Biochemist: The target is a cystatin domain-containing protein from Actinopteri.

Target sequence: MLLLFSGLCLCSIVSCQRYTSVPGSPYNISTDNKGVLKAVLHGAYSFNNQTNDAFLFKPSAIEKAERQLVKGFKYILEVDLSRTVCLKKRHKEADLANCKFQPDGLLQQTFHCDFEVWTMPWLRFMKTTYFVCSPSD

Starting nanobody, numbered sequentially along the chain: QVKLEESGGGLVQAGGSLRLSCAASGRTRSIAIMGWFRQTPGKERELVAAIRMYFPGTHYADSVKGRFTISRDNAKSTVYLQMNSLKPEDTAVYYCAAIRIKERETYWGPGTQVTVSS

In silico complex, binder last:
Amino acid sequence: MLLLFSGLCLCSIVSCQRYTSVPGSPYNISTDNKGVLKAVLHGAYSFNNQTNDAFLFKPSAIEKAERQLVKGFKYILEVDLSRTVCLKKRHKEADLANCKFQPDGLLQQTFHCDFEVWTMPWLRFMKTTYFVCSPSD
Amino acid sequence: QVKLEESGGGLVQAGGSLRLSCAASGRTRSIAIMGWFRQTPGKERELVAAIRMYFPGTHYADSVKGRFTISRDNAKSTVYLQMNSLKPEDTAVYYCAAIRIKERETYWGPGTQVTVSS
Repeated sequence: MLLLFSGLCLCSIVSCQRYTSVPGSPYNISTDNKGVLKAVLHGAYSFNNQTNDAFLFKPSAIEKAERQLVKGFKYILEVDLSRTVCLKKRHKEADLANCKFQPDGLLQQTFHCDFEVWTMPWLRFMKTTYFVCSPSD
Repeated sequence: QVKLEESGGGLVQAGGSLRLSCAASGRTRSIAIMGWFRQTPGKERELVAAIRMYFPGTHYADSVKGRFTISRDNAKSTVYLQMNSLKPEDTAVYYCAAIRIKERETYWGPGTQVTVSS
């Protein structure tokens, strides 16, 4: 975990610039971008692998996306993840798109998350390098 | 707003132990990371240890690895720093910090003095 309490921890921009031959600053990118959508989904898989919850969570909103040129791309993402009706024991991550959200009530839960996802598409490589989340509302 | 209150600082001999506590009050559910920084006069605050509040994961400065342990009790909105094998170099004011990611705000406690005598 490299997210620290300094004002630069959530960015990780300085450390990321060491991975490229052509350093760049992060820039805003559309939340509808196909690369963003793939990175958000990958972040959700990482979230689900680290929770003890009985149900799968899936993206319910993408609040902000940035992309940075590194060796490949780094996506810096603000995403809401909400609990679904799908039990982890009965469903694989590939089933996530078909999972309906929990209805309003006792099982409803949303997390607000920051994800950092690194991809080198020419190597078919994608990794969630860190995330941090807290409950919404 | 979030209010942080540290406790457990004091004077201890080298080789001894202290346990710091930081209780958070107010809008604490949205705090994603808590941790401890320390500062000596004339220097910037340095990170000592941090913990994710809703997922496993801790981080330690190299200078304290193996000697200090951070832990949390979410029911009490409290984090702890167990400091063992203390050295005179650990003498500092220790600050609790909390980060809310949505607003990118860092909250600080008033600090607690830790003094390690030789």

Structural biologist: Every structure and outcome here is a prediction, not an experimental measurement.

Biochemist: Would I33V+I101L bind less well than the starting design?

Structural biologist: No, it is predicted to bind better and becomes the baseline. In CDR1, Val33 keeps isoleucine's contacts with target Phe5 and Val132 and adds Met1. In CDR3, Leu101 still lies against target Asp114, Val132 and Cys133 and also reaches Cys113. Leucine branches farther from the backbone and may fit these strands better, but either replacement could be responsible.

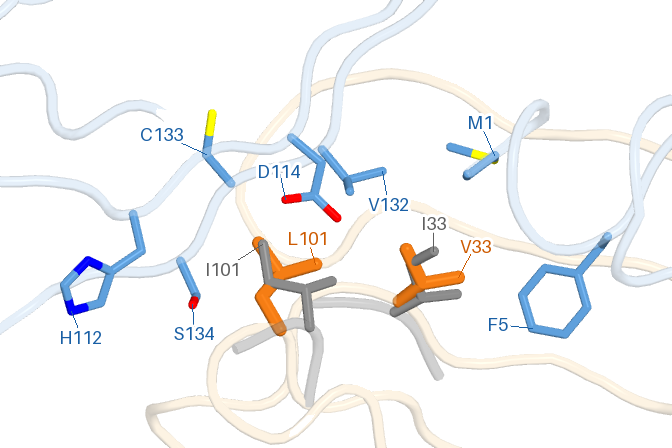
I33V and I101L near target Phe5, Asp114, Val132 and Cys133, with old side chains gray, new ones orange and target residues blue. Dashes in these pictures mark polar contacts in a single prediction; the description keeps to bonds found in a majority of the models.

Biochemist: What is the predicted effect of L101G+R104A?

Structural biologist: Decline, a steep one, with no reliable binding arrangement. Glycine removes Leu101's hydrophobic side chain, and alanine cannot make CDR3 Arg104's salt bridges to target Glu78 and Asp114. Either loss could loosen the loop's hold.

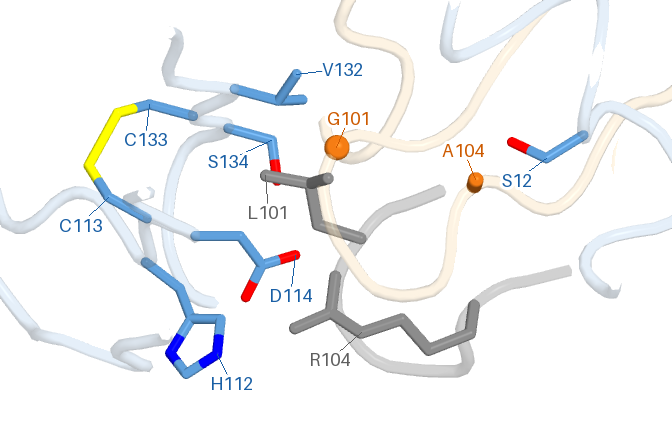
L101G and R104A with target Cys113, Asp114, Val132 and Cys133.

Biochemist: Is Y54R+F55V a stronger binder?

Structural biologist: No, it is predicted to be far weaker and cannot be placed with confidence. In the baseline's CDR2, Tyr54 rests against target Ser134 and Pro135, while Phe55 touches Phe47, Gln50, Thr51, Phe131 and Cys133. One ring gives way to a flexible charge and the other to a small hydrophobe, and this variant cannot separate their effects.

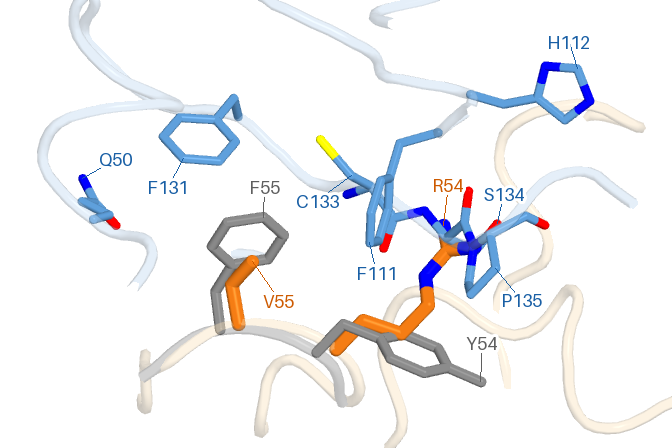
Y54R and F55V, laid onto the earlier design's pose, near target Gln50, Phe131, Ser134 and Pro135.

Biochemist: What would you expect from Y54S+L101W?

Structural biologist: Expect much weaker binding, with no dependable pose. Serine offers little to cover target Pro135, and tryptophan may be too bulky where Leu101 meets the strands. Both explanations are inferences, and the baseline stands.

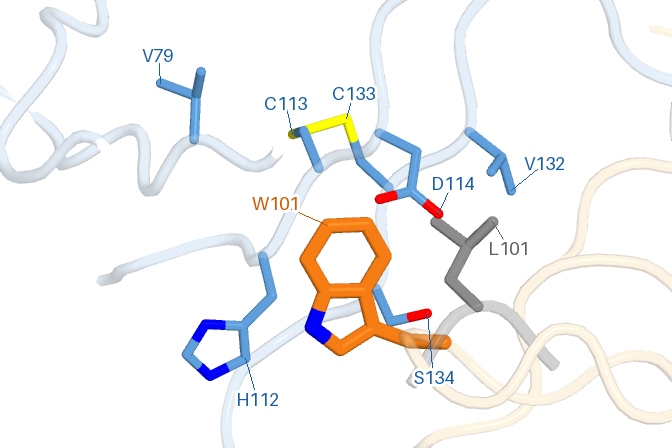
L101W with target Cys113, Asp114, Val132 and Cys133.

Biochemist: Does V33I+I99Y favour or disfavour binding?

Structural biologist: It favours binding in the prediction, and both replacements carry forward. The restored Ile33 touches target Phe5 and Val132 but not Met1. CDR3 Tyr99 keeps Phe5 and gives up Leu4. Elsewhere, binder Leu47, Ala97 and Leu101 gain target Leu2, Phe5 and His112 respectively, while binder Arg52 loses Val132. The target's hydrophobic N-terminal segment may settle better, though neither replacement alone can be credited.

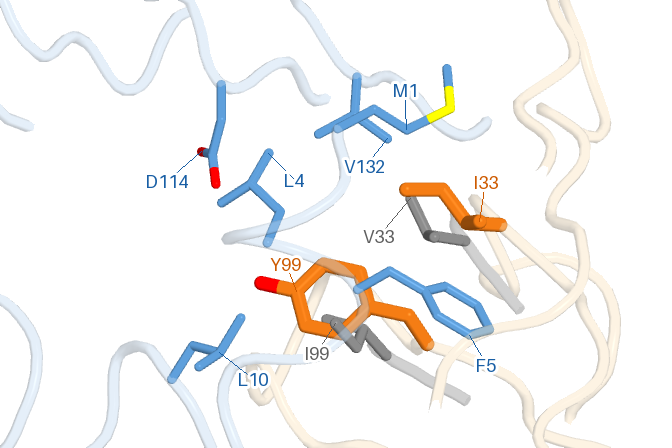
V33I and I99Y near target Met1, Leu4, Phe5 and Val132.

Biochemist: Would G35S+R104N bind less well than this baseline?

Structural biologist: Yes, less well, by the prediction. CDR1 Gly35 only brushes target Phe5, and serine makes no lasting contact. Short, neutral Asn104 loses the salt bridges to target Glu78 and Asp114. Binder Ile33 and Phe37 also lose Phe5, and Arg29 loses a hydrogen bond, although Lys102 gains target His112. Both the charged and hydrophobic patches seem to suffer.

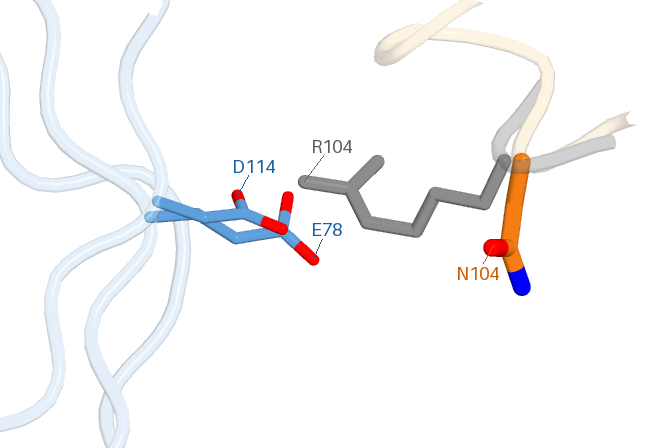
R104N with target Glu78 and Asp114.

Biochemist: Give me a verdict on the predicted consequence of R29L.

Structural biologist: None, or close to it, so arginine stays. CDR1 Arg29 lies against target Pro135 and hydrogen-bonds to the Ser136 backbone, whereas leucine only grazes that region. Binder Lys102 trades its salt bridge to target Asp137 for contact with His112. These interactions near the target's C-terminus appear dispensable.

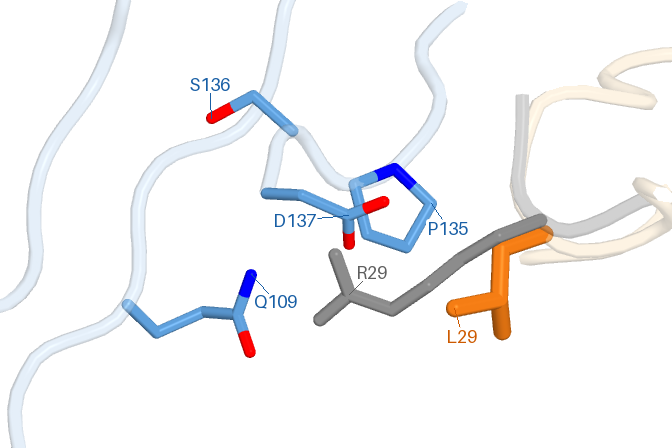
R29L with target Pro135, Ser136 and Asp137.

Biochemist: Is A32I+F55V a stronger binder?

Structural biologist: No, it is predicted to be far weaker, without a trustworthy pose. CDR1 Ala32 lightly touches target Val132, Cys133 and Ser134, so isoleucine might crowd that strand. Valine also removes the ring beside target Phe47 and Phe131. This pair alone cannot tell us which matters.

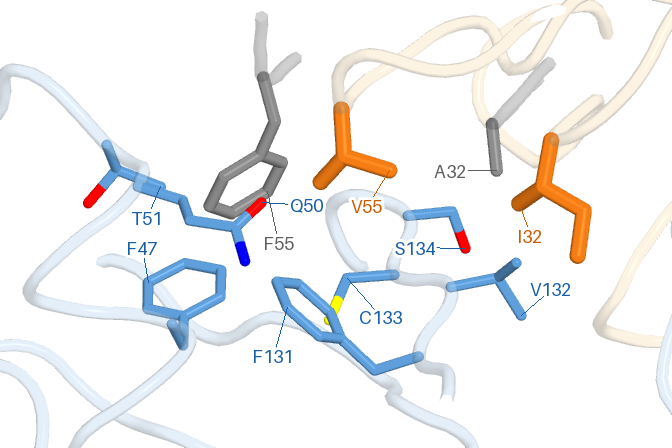
A32I and F55V near target Phe47, Phe131, Val132 and Ser134.

Biochemist: What do you expect if we apply M34N+K102H?

Structural biologist: Expect roughly unchanged binding, so neither is kept. CDR1 position 34 only skims target Phe5 with either side chain. In CDR3, histidine reduces Lys102's salt bridge with target Asp137 to a glancing contact. The pose shifts, and binder Leu47 and Arg52 lose target Leu2 and Met1, apparently at little net cost.

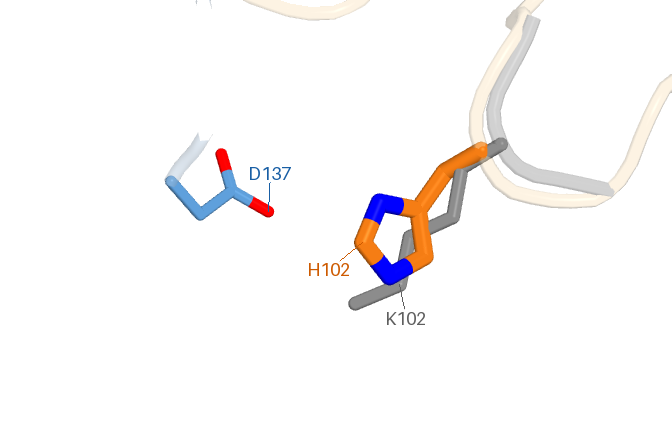
K102H with target Asp137.

Biochemist: Does F55V alone favour or disfavour binding?

Structural biologist: It favours predicted binding and joins the baseline. Valine keeps target Phe47, Phe131 and Cys133 while releasing the polar Gln50 and Thr51. Binder Pro56 now meets Gln50, and Arg52 trades its Gln50 hydrogen bond for contact with target Val132. Binder Leu47 loses target Leu2 and Phe5. A compact hydrophobe may let CDR2 seat better. This points to A32I, and less directly Y54R, as the trouble in the earlier pairs.

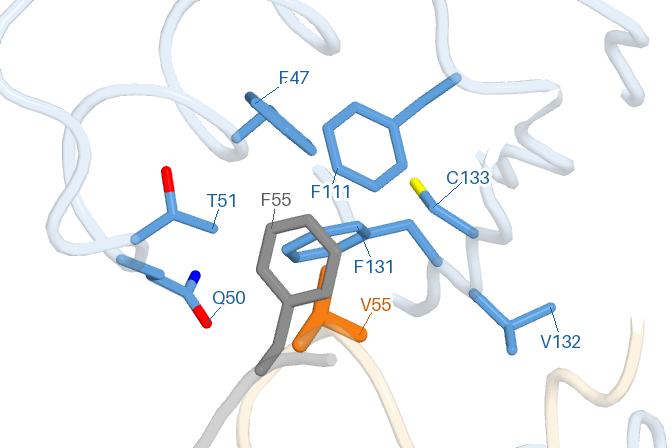
F55V with target Phe47, Gln50, Thr51, Phe131 and Cys133.

Biochemist: Would A32V+L101I bind less well than the baseline?

Structural biologist: Yes, much less well in the prediction. Val32 presses more fully against target Val132 and Ser134, but Ile101 loses Cys133. The pose shifts, and binder Tyr54 loses target Phe111 while Arg52 regains its Gln50 hydrogen bond. Added bulk at 32 or altered branching at 101 could displace the loops.

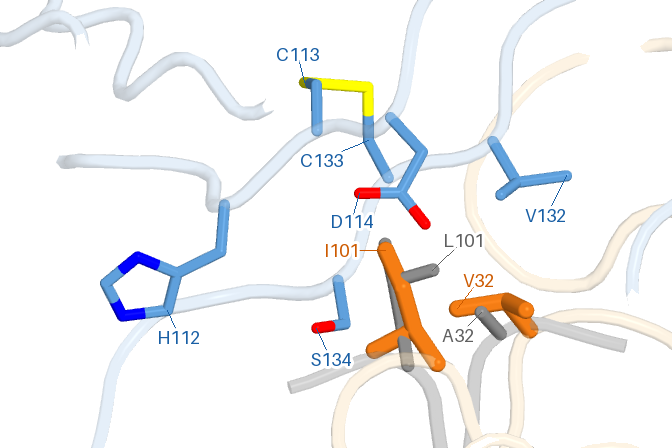
A32V and L101I near target Asp114, Val132, Cys133 and Ser134.

Biochemist: What is predicted for K102Q?

Structural biologist: Decline, and a large one. In this baseline Lys102 rests against target His112, whereas glutamine only grazes Asp114. The pose moves, and binder Arg29 loses target Pro135. Lost charge is an incomplete explanation, since mostly neutral histidine was tolerated in an earlier background. The contacts don't fully explain so large a drop.

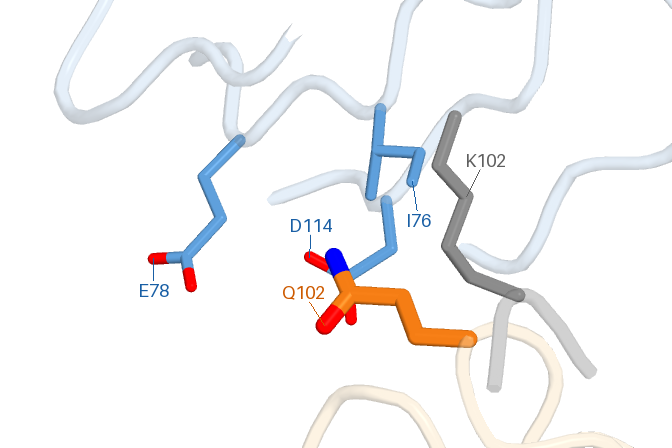
K102Q, with the old binder laid onto the new pose, near target Ile76, Glu78 and Asp114.

Biochemist: Is I31T+R104H a stronger binder?

Structural biologist: No, it is predicted to be far weaker, and its placement is uncertain. CDR1 Ile31 makes only slight contact with target Ser134, while Arg104 pairs with Glu78 and Asp114. Histidine's shorter reach and weak charge make it the likelier cause, but threonine could also alter CDR1.

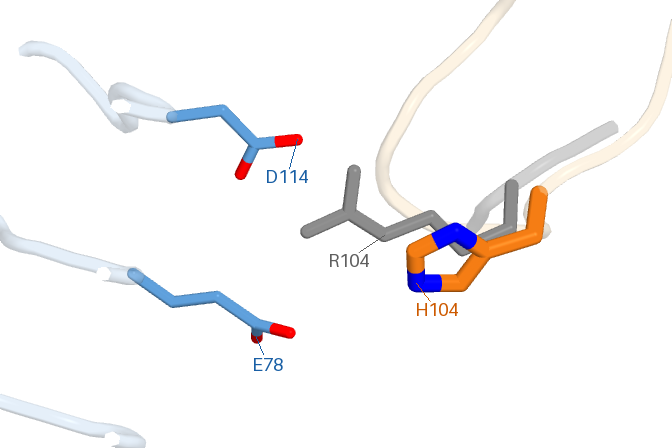
R104H, laid onto the earlier design's pose, with target Glu78 and Asp114.

Biochemist: What would you expect from Y99I+L101I?

Structural biologist: Expect much weaker binding. Tyr99 has no persistent target contact in this baseline, and Ile99 gains Leu10, but Ile101 loses Cys113 and Cys133. Again the pose shifts, with binder Tyr54 leaving target Phe111 and Arg52 bonding to Gln50. That repeated pattern suggests leucine's shape matters at 101, although L101I is not isolated.

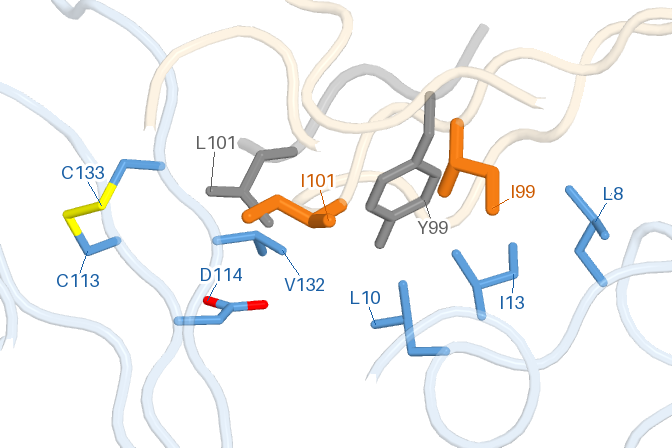
Y99I and L101I near target Leu10, Cys113, Val132 and Cys133.

Biochemist: Does R52E+V55F favour or disfavour binding?

Structural biologist: It strongly disfavours predicted binding. CDR2 Arg52 hydrogen-bonds to the backbone of target Phe131 and touches Val132, and glutamate's side chain cannot donate that bond. The nanobody takes a different pose, with Glu52 pairing with target Lys58 and Phe55 against target Leu41, Lys58, Pro59 and Ala97. Earlier baselines hold the original site with Phe55, so the charge reversal is the likelier cause.

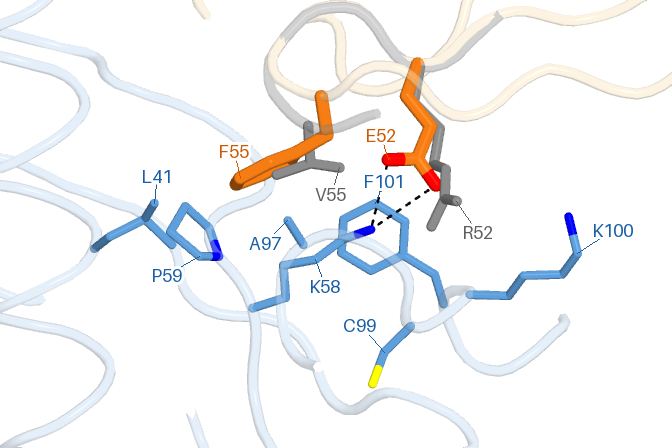
R52E and V55F, with the old binder laid onto the new pose, near target Leu41, Lys58, Pro59 and Ala97.

Biochemist: Which design is best overall?

Structural biologist: The one carrying F55V+I99Y+I101L, with Ile33 restored. It is predicted to bind far better than the start, and its interface is modelled with confidence.

Final sequence: QVKLEESGGGLVQAGGSLRLSCAASGRTRSIAIMGWFRQTPGKERELVAAIRMYVPGTHYADSVKGRFTISRDNAKSTVYLQMNSLKPEDTAVYYCAAYRLKERETYWGPGTQVTVSS

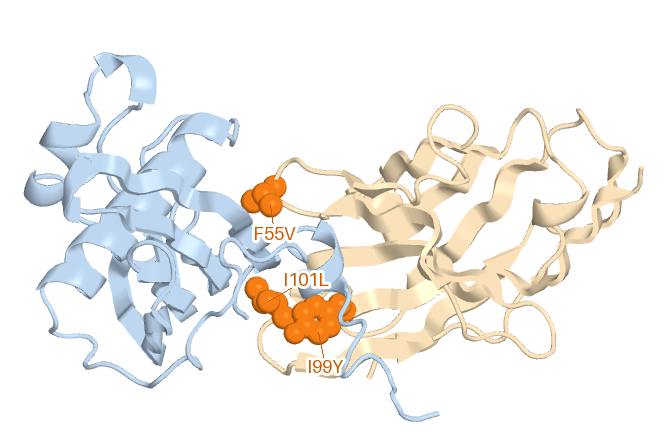
The whole final complex, with the target pale blue, the binder pale orange and side chains that differ from the start as orange spheres.

Biochemist: What does this target want from a binder?

Structural biologist: The predictions favour a close fit around the target strand from Phe131 to Pro135. That means a compact hydrophobe at binder position 55 beside target Phe47 and Phe131, tyrosine at 54 against Phe111 and Pro135, and leucine at 101 across Cys113, Val132 and Cys133. Binder Ile33 covers Val132, while Phe37, Ala97 and Thr106 meet target Phe5. Tyr99 belongs to the best design, though its role is unclear.

They also favour arginine at 52 for the Phe131 backbone, arginine at 104 for target Glu78 and Asp114, and lysine at 102 beside His112. Binder position 29 appears more forgiving. Avoid glutamine at 102 and, on the less certain evidence of paired replacements, added bulk at 32, glutamate at 52, losing the ring at 54 or the charge at 104, and glycine, tryptophan or isoleucine at 101.